What makes a better antibody Fv against an alphaproteobacterial repressor

The target was a transcriptional repressor from Alphaproteobacteria, possibly a single domain of the full protein. The binding site consisted mostly of loops, bordered by parts of helices and strands.

Target sequence: MTSLTKNQEMVLGALSHAKAPMSAYAILDELRGEGFRAPPQVYRALEKLVAGGLVHRLESLNAFVACSHEDCHDTGLIAFAICEQCGLVSEFSDQAVSTRLTHWITDHQFTNTKTTIEIRGDCGTCSAA

Starting Fv: VH: DVQLQESGPSLVKPSQTLSLTCSVTGDSISKRMNSWIRKFPGNRLEYMGYVLYDGDIDYNPSLKSRISITRDTSKNQYYLDLNSVTTEDTATYYCANKGSAYWGQGTLVTVSA VL: DIVLTQSPATLSVTPGNSVSLSCRASQSVLIFLHWYQQKSHESPRLLIKAASTLLSGIPSRFSGSGSGTDFTLSINSVETEDFGMYFCQQTGPGSITFGGGTKLEIK

The predicted pose of the binder on its target:
Amino acid sequence: MTSLTKNQEMVLGALSHAKAPMSAYAILDELRGEGFRAPPQVYRALEKLVAGGLVHRLESLNAFVACSHEDCHDTGLIAFAICEQCGLVSEFSDQAVSTRLTHWITDHQFTNTKTTIEIRGDCGTCSAA
Amino acid sequence: DVQLQESGPSLVKPSQTLSLTCSVTGDSISKRMNSWIRKFPGNRLEYMGYVLYDGDIDYNPSLKSRISITRDTSKNQYYLDLNSVTTEDTATYYCANKGSAYWGQGTLVTVSA
Amino acid sequence: DIVLTQSPATLSVTPGNSVSLSCRASQSVLIFLHWYQQKSHESPRLLIKAASTLLSGIPSRFSGSGSGTDFTLSINSVETEDFGMYFCQQTGPGSITFGGGTKLEIK
């Protein structure tokens, strides 16, 4: 991870201040006053930020969040809990879950290219549970 | 069966501070995101702000210079202070949680000389 | 701020007919759009959360759809108890905002 370009810094900034995940189009709309004019500018920045681990894509929402943990360079499996009421995203990893999934993948000779774990529901402050 | 109840004055003079209390029963405010919302004449709703279980606060930017939301977890109450009111602050004030499954009855506050 | 535009402002309907209420967001809020009903002299009541999830105790004639910027609340076979105000609310990436409301009234 090297220095960020100006566009990458602005996209990361928008996501870091957001209270819920944002689509690429929502990011473009927010940054229009900062010289962003077209979706490709946002997509290129997101591509680099995701590759660098500073941003995560939430597949079930087709949306993005800033990484919320200091170990954003972690190579382990990251899971996301998404609150459907307030948009809070909690990221976590668990070695036991990662090990069990790796074991299954190895046992079935699966060529793994991507693993996504997303939990959707209500966070504790939004639900009675 | 969570219940929220607003209390406070129904009439406030311009330039004064509007102070309201939300009393909560059936749940602990220390577990919730505790919000204030107001409804103006003409049916416009405005989200005013919240206080979280850990004391973290977020205010509507349009009100940030004059709003304060506080709580007393021992009384299971949280509070709204709105400074320097004008007649444009006349509204029905509701306490609610974020995500708004539970609302109080609302209290009409009129700002008038 | 994300502006929610509700249309129509007033909707007159004969009981038994079906209606759709629109809420449009100025930027995407994904699924973080919620619908409230407020009858005269009552507090708002949450009907639908996360665009399409009907809360327990809400009649099945209510449904919600949409994602991103365009959302619809549908009432199949309106009953007399359904008349009142309907508001959308978003809890997306910015400050929480409400739509201006749609008044559902008897035709």

Structures and outcomes alike were computed, not measured, and each change in binding reflects how a structure prediction model rated that variant's interface. Heavy and light chain residues carry the prefixes H: and L:, while target residues have none. Numbering runs sequentially along each chain and follows no antibody scheme.

In the starting model, the light chain covered much of the site. L:F32 lay against A20, P21, E84 and G87, and L:P93 rested on the loop from A18 to M22. L:H34 and L:T91 hydrogen-bonded to the backbone of Q85. Salt bridges joined L:K49 to D122 and H:D58 to K19, and the heavy chain also reached the target's C-terminal stretch at T125 and S127. Each step made one replacement in the incumbent, the best design up to that point.

Step 1. L:A50Y, in CDR-L2, ranked lower than the starting design. The alanine had sat against E84, and with tyrosine the model could not place the antibody reliably. A space suited to a methyl group probably had no room for an aromatic ring, and alanine was kept.

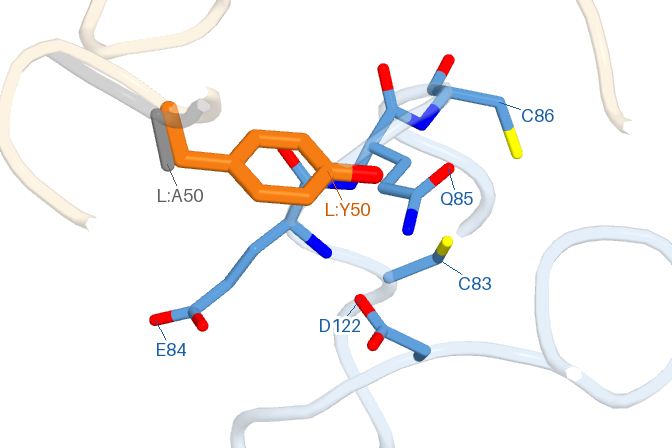
L:A50Y laid onto the earlier design's pose near E84, Q85 and D122, with the old side chain gray, the new one orange and target residues blue. These views use one predicted model apiece and draw its polar contacts as dashes; the text goes by what most predictions agree on, which may be fewer bonds.

Step 2. L:G94V, in CDR-L3, was a predicted loss and was dropped. Glycine had only grazed K19, yet the valine variant had no well-defined binding mode. So slight a contact did not explain the result.

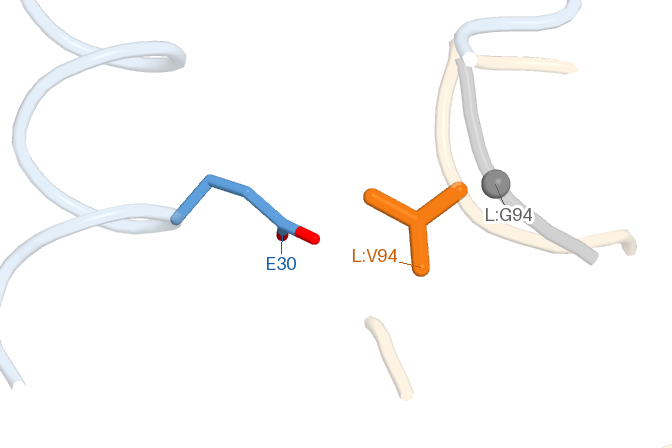
L:G94V, shown with target residue E30.

Step 3. L:T91V, also in CDR-L3, gave a better predicted binder, which became the incumbent. Threonine's hydrogen bond to the Q85 backbone gave way to valine's contact with C86. Elsewhere, H:M33 met C86, H:R32 met T125 and L:F32 met L61, while L:K49 stopped leaning on Q85. Valine has nearly threonine's shape, with a methyl in place of the hydroxyl, so a nonpolar group of the same size appeared to suit the surface near C86.

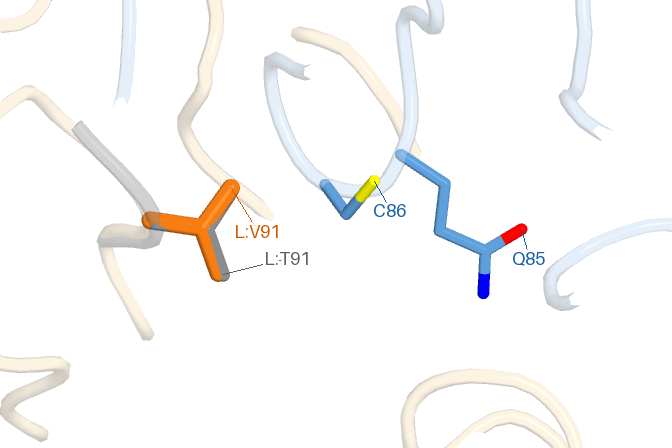
L:T91V beside target residues Q85 and C86.

Step 4. H:Y102F, in CDR-H3, was predicted to be neutral, and the incumbent stood. Tyrosine had brushed A128, and phenylalanine made no lasting contact. At this edge of the interface, the hydroxyl seemed to contribute little.

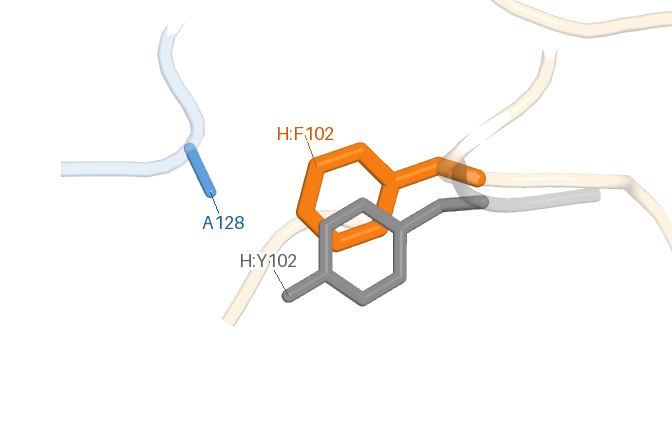
H:Y102F, shown with target residue A128.

Step 5. L:L30N, in CDR-L1, ranked about level with the incumbent and was not adopted. Leucine had lain against P21, S23 and A63, whereas asparagine hydrogen-bonded to the backbone of L61. L:P93 also lost its contact with A18. The new polar bond, from a side chain of similar size, may have offset the lost packing.

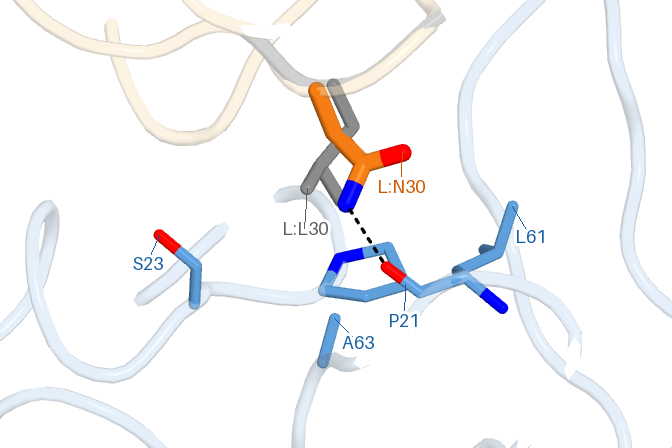
L:L30N among target residues P21, S23, L61 and A63.

Step 6. L:V91L produced a large predicted loss, so valine stayed. Where valine had fitted against C86, leucine left the model without a dependable arrangement of the complex. Leucine is also nonpolar, but it is longer and branches farther from the backbone. Together with step 3, this suggested a tight space in which shape mattered along with hydrophobicity.

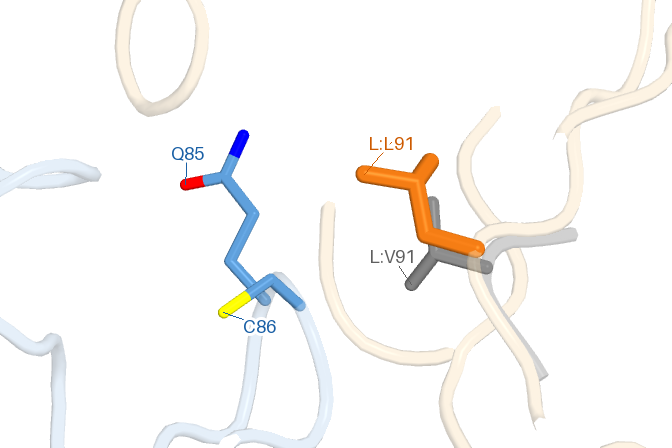
L:V91L, shown with target residues Q85 and C86.

Step 7. H:Y53H, in CDR-H2, left the ranking essentially unchanged, and tyrosine was retained. Both rings rested on T125, a contact that apparently did not need tyrosine's full size or its hydroxyl.

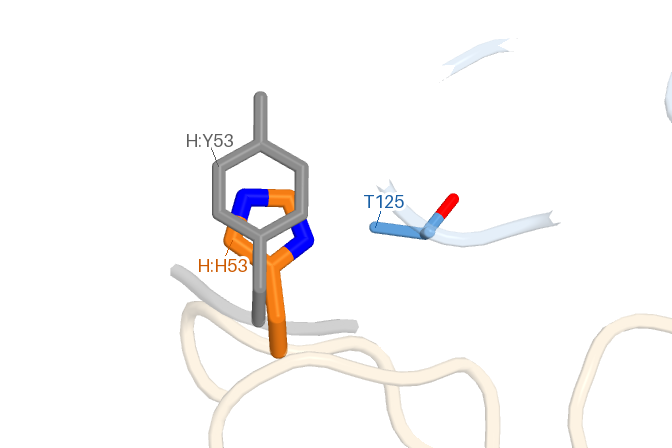
H:Y53H beside target residue T125.

Step 8. H:G99N, in CDR-H3, made the design less likely to bind, by the model, and was discarded. Glycine had lightly touched Q85, T125 and C126. Asparagine formed a backbone hydrogen bond to Q85, but H:M33 lost its contact with C86. Making room for a side chain here may have disturbed the neighboring packing by more than the bond was worth.

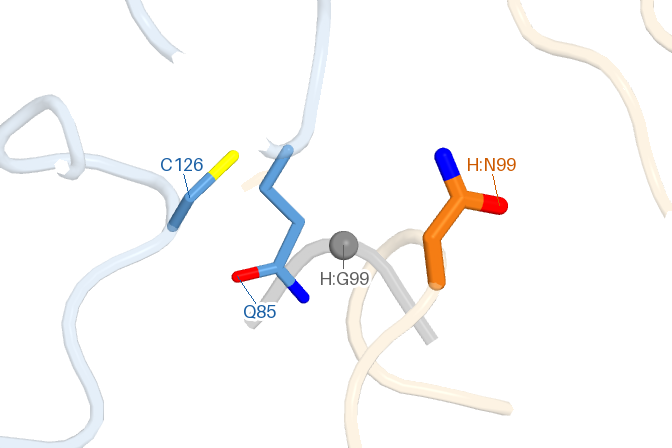
H:G99N near target residues Q85 and C126.

Step 9. L:T53R, in CDR-L2, was predicted to be beneficial and joined L:T91V in the incumbent. Threonine had made no consistent contact, while arginine formed salt bridges with E84 and D122. L:K49 also gained a hydrogen bond to Q85. The likely explanation was that a long, positively charged side chain could reach an acidic patch that threonine could not.

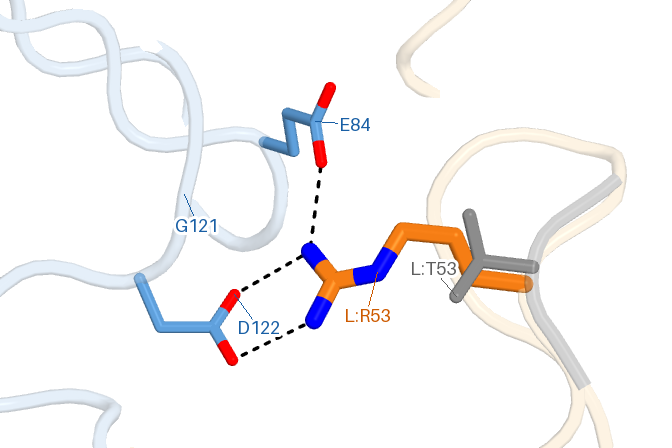
L:T53R with target residues E84, G121 and D122.

Step 10. H:G99R ranked far lower than the new incumbent. Glycine by now made its own backbone hydrogen bond to Q85, and with arginine no convincing docked structure emerged. Since asparagine had also been unfavorable, this position probably needed glycine's small size or its backbone freedom, and glycine was kept.

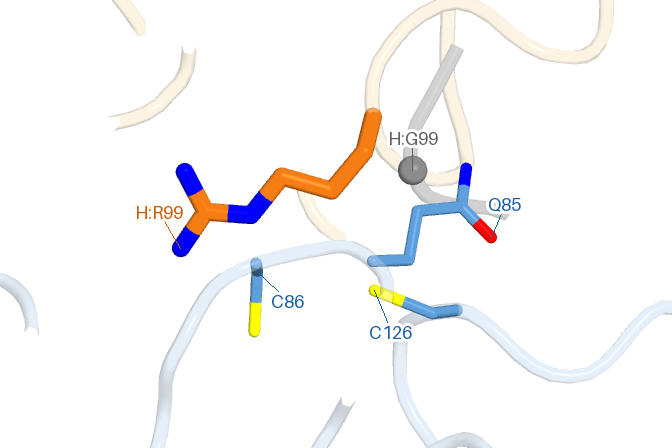
H:G99R, shown with target residues Q85, C86 and C126.

Step 11. L:F32V, in CDR-L1, gave a much poorer predicted binder and was rejected. The phenyl ring had spanned A20, P21, L61, I82, E84 and G87, of which valine kept only E84. The interface also rearranged. H:D56 took over the K19 salt bridge from H:D58, H:K98 took over the Q85 hydrogen bond from H:G99, H:L52 met L88, and L:L30 left A63. The ring seemed to anchor the antibody across separate segments of the target, which a short side chain could not do.

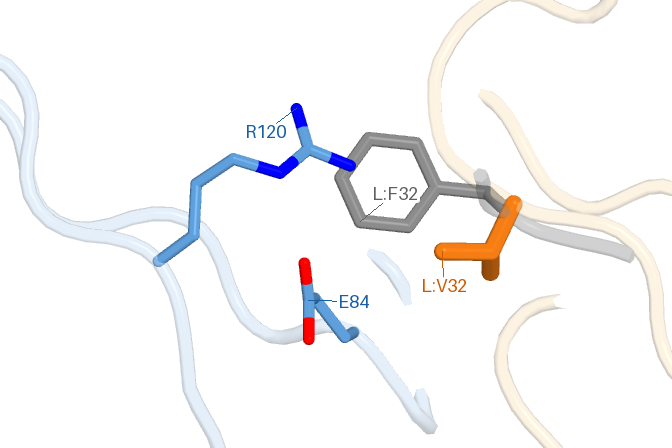
L:F32V with target residues E84 and R120, the old binder laid onto the new pose.

Step 12. H:K98D, in CDR-H3, was predicted to be strongly deleterious, and lysine remained. Lysine had lain against A128, and the aspartate variant could not be docked with confidence. The replacement both shortened the side chain and reversed its charge. Either might have mattered, but the A128 contact alone did not account for so large an effect.

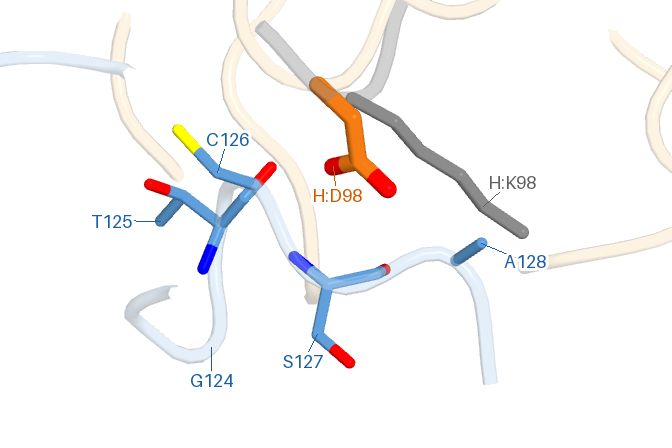
H:K98D laid onto the earlier design's pose, with target residues G124 to A128.

Step 13. H:Y53P ranked higher and was carried forward. Proline rested on T125, as tyrosine and histidine had, so the contacts offered no explanation. Proline restricts the backbone in a way that neither of those residues does, and it may have held CDR-H2 in a favorable shape.

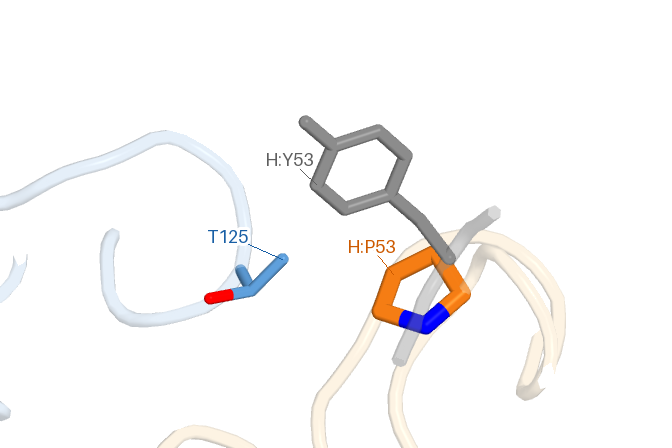
H:Y53P beside target residue T125.

Step 14. L:G94V, the replacement from step 2 now made in the current incumbent, was neutral in the prediction and was not kept. Glycine's faint contact with K19 became a faint contact between valine and E30. L:P93 gained packing against A20, and H:D58 lost its salt bridge to K19. The contrast with step 2 suggested that a replacement's effect depended on the rest of the design.

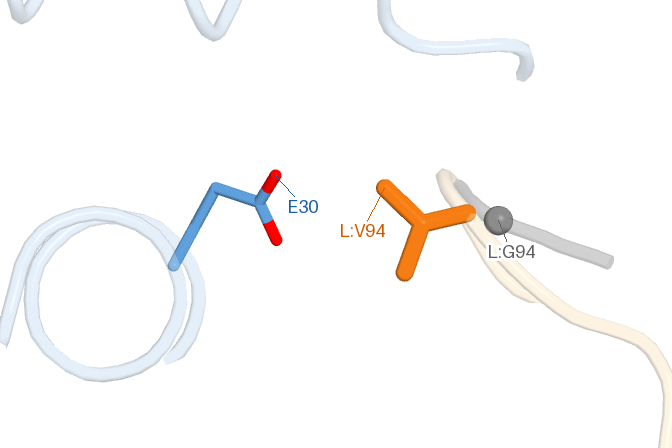
L:G94V, shown with target residue E30.

Step 15. With L:P93I, in CDR-L3, the design was far less likely to bind, by the model, and proline stayed. Proline had nestled against A18 and M22 while its backbone hydrogen-bonded to that of K19. Isoleucine held no stable contact with the target. Proline's ring probably set the loop geometry for both the packing and the bond, which a nonpolar side chain alone could not reproduce.

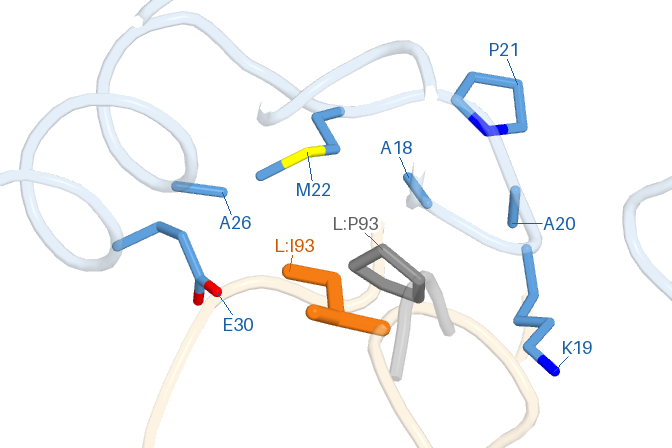
L:P93I with target residues A18 to M22, A26 and E30.

Step 16. L:G94S brought neither a predicted gain nor a loss, leaving the incumbent in place. Glycine had skimmed K19, serine made no persistent contact, and the salt bridge from H:D58 to K19 again disappeared. As in step 14, that bridge seemed dispensable in this background.

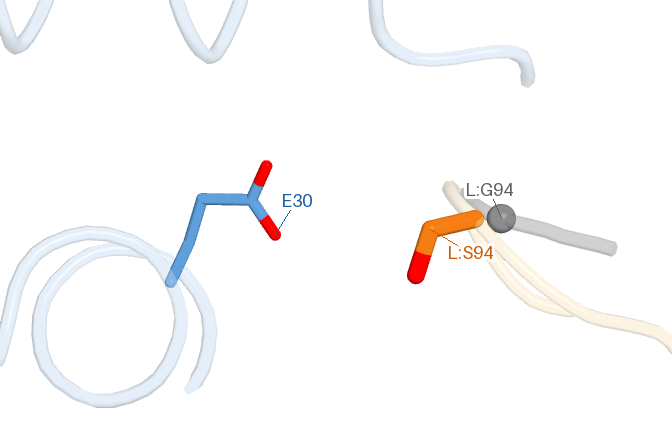
L:G94S, shown with target residue E30.

Step 17. L:L30H ranked far lower and was set aside. Histidine gave up leucine's contacts with P21 and A63, instead pressing against L61 and hydrogen-bonding to its backbone. L:I31 lost L61, and L:P93 lost both its A18 contact and its backbone bond with K19. New contacts appeared from H:L52 to L88 and from H:K98 to Q85. Asparagine had bonded to the L61 backbone at no predicted cost, so the bulkier ring may have been responsible, by pushing the light chain loops out of position.

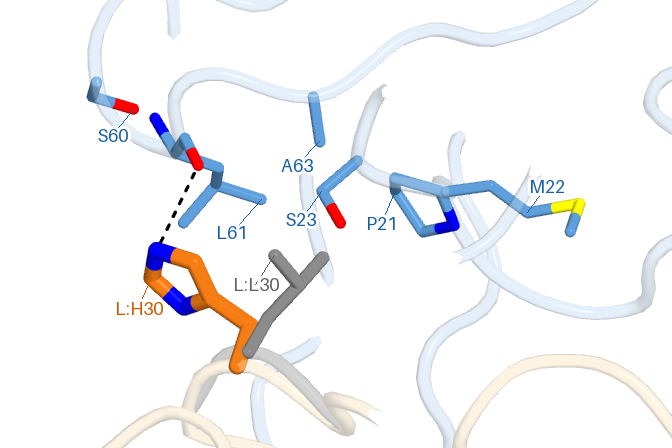
L:L30H among target residues P21, S23, L61 and A63.

The best design overall was the incumbent from step 13, which carried L:T91V/L:T53R/H:Y53P. It ranked far higher than the starting design, although the model was only moderately confident of its interface.

Final Fv: VH: DVQLQESGPSLVKPSQTLSLTCSVTGDSISKRMNSWIRKFPGNRLEYMGYVLPDGDIDYNPSLKSRISITRDTSKNQYYLDLNSVTTEDTATYYCANKGSAYWGQGTLVTVSA VL: DIVLTQSPATLSVTPGNSVSLSCRASQSVLIFLHWYQQKSHESPRLLIKAASRLLSGIPSRFSGSGSGTDFTLSINSVETEDFGMYFCQQVGPGSITFGGGTKLEIK

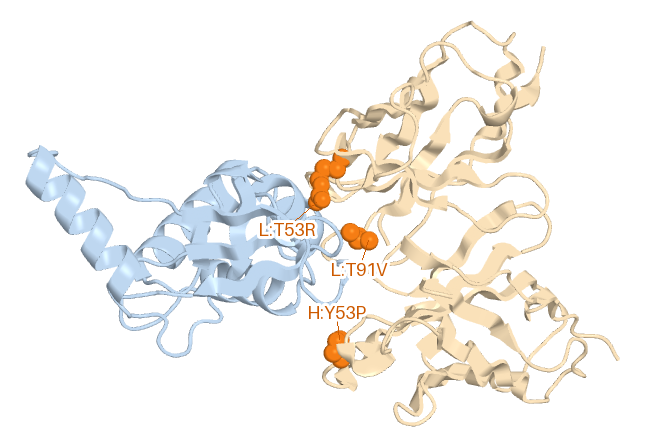
The whole final complex, with the target pale blue, the binder pale orange and the side chains of L:T91V/L:T53R/H:Y53P as orange spheres.

Against this target, the predictions favored an interface carried mainly by the light chain, on the loops from E84 to G87 and from A18 to M22. They called for a broad aromatic ring at L:32, a compact nonpolar valine at L:91 against C86, and proline at L:93 alongside K19. They also favored a long, positive side chain at L:53 facing E84 and D122, next to the salt bridge from L:K49. L:I31 and L:H34 added contacts with L61, E84 and Q85, but were never varied. In the heavy chain, the preferred residues were proline at H:53, lysine at H:98 and glycine at H:99.

The predictions disfavored added bulk at L:50, L:91 and H:99, histidine at L:30, aspartate at H:98, and the loss of either the L:F32 ring or the L:P93 proline. There was more latitude at L:30 for leucine or asparagine, at H:102 for tyrosine or phenylalanine, and at L:94 for glycine, serine or valine, though valine there was tolerated only in the later background.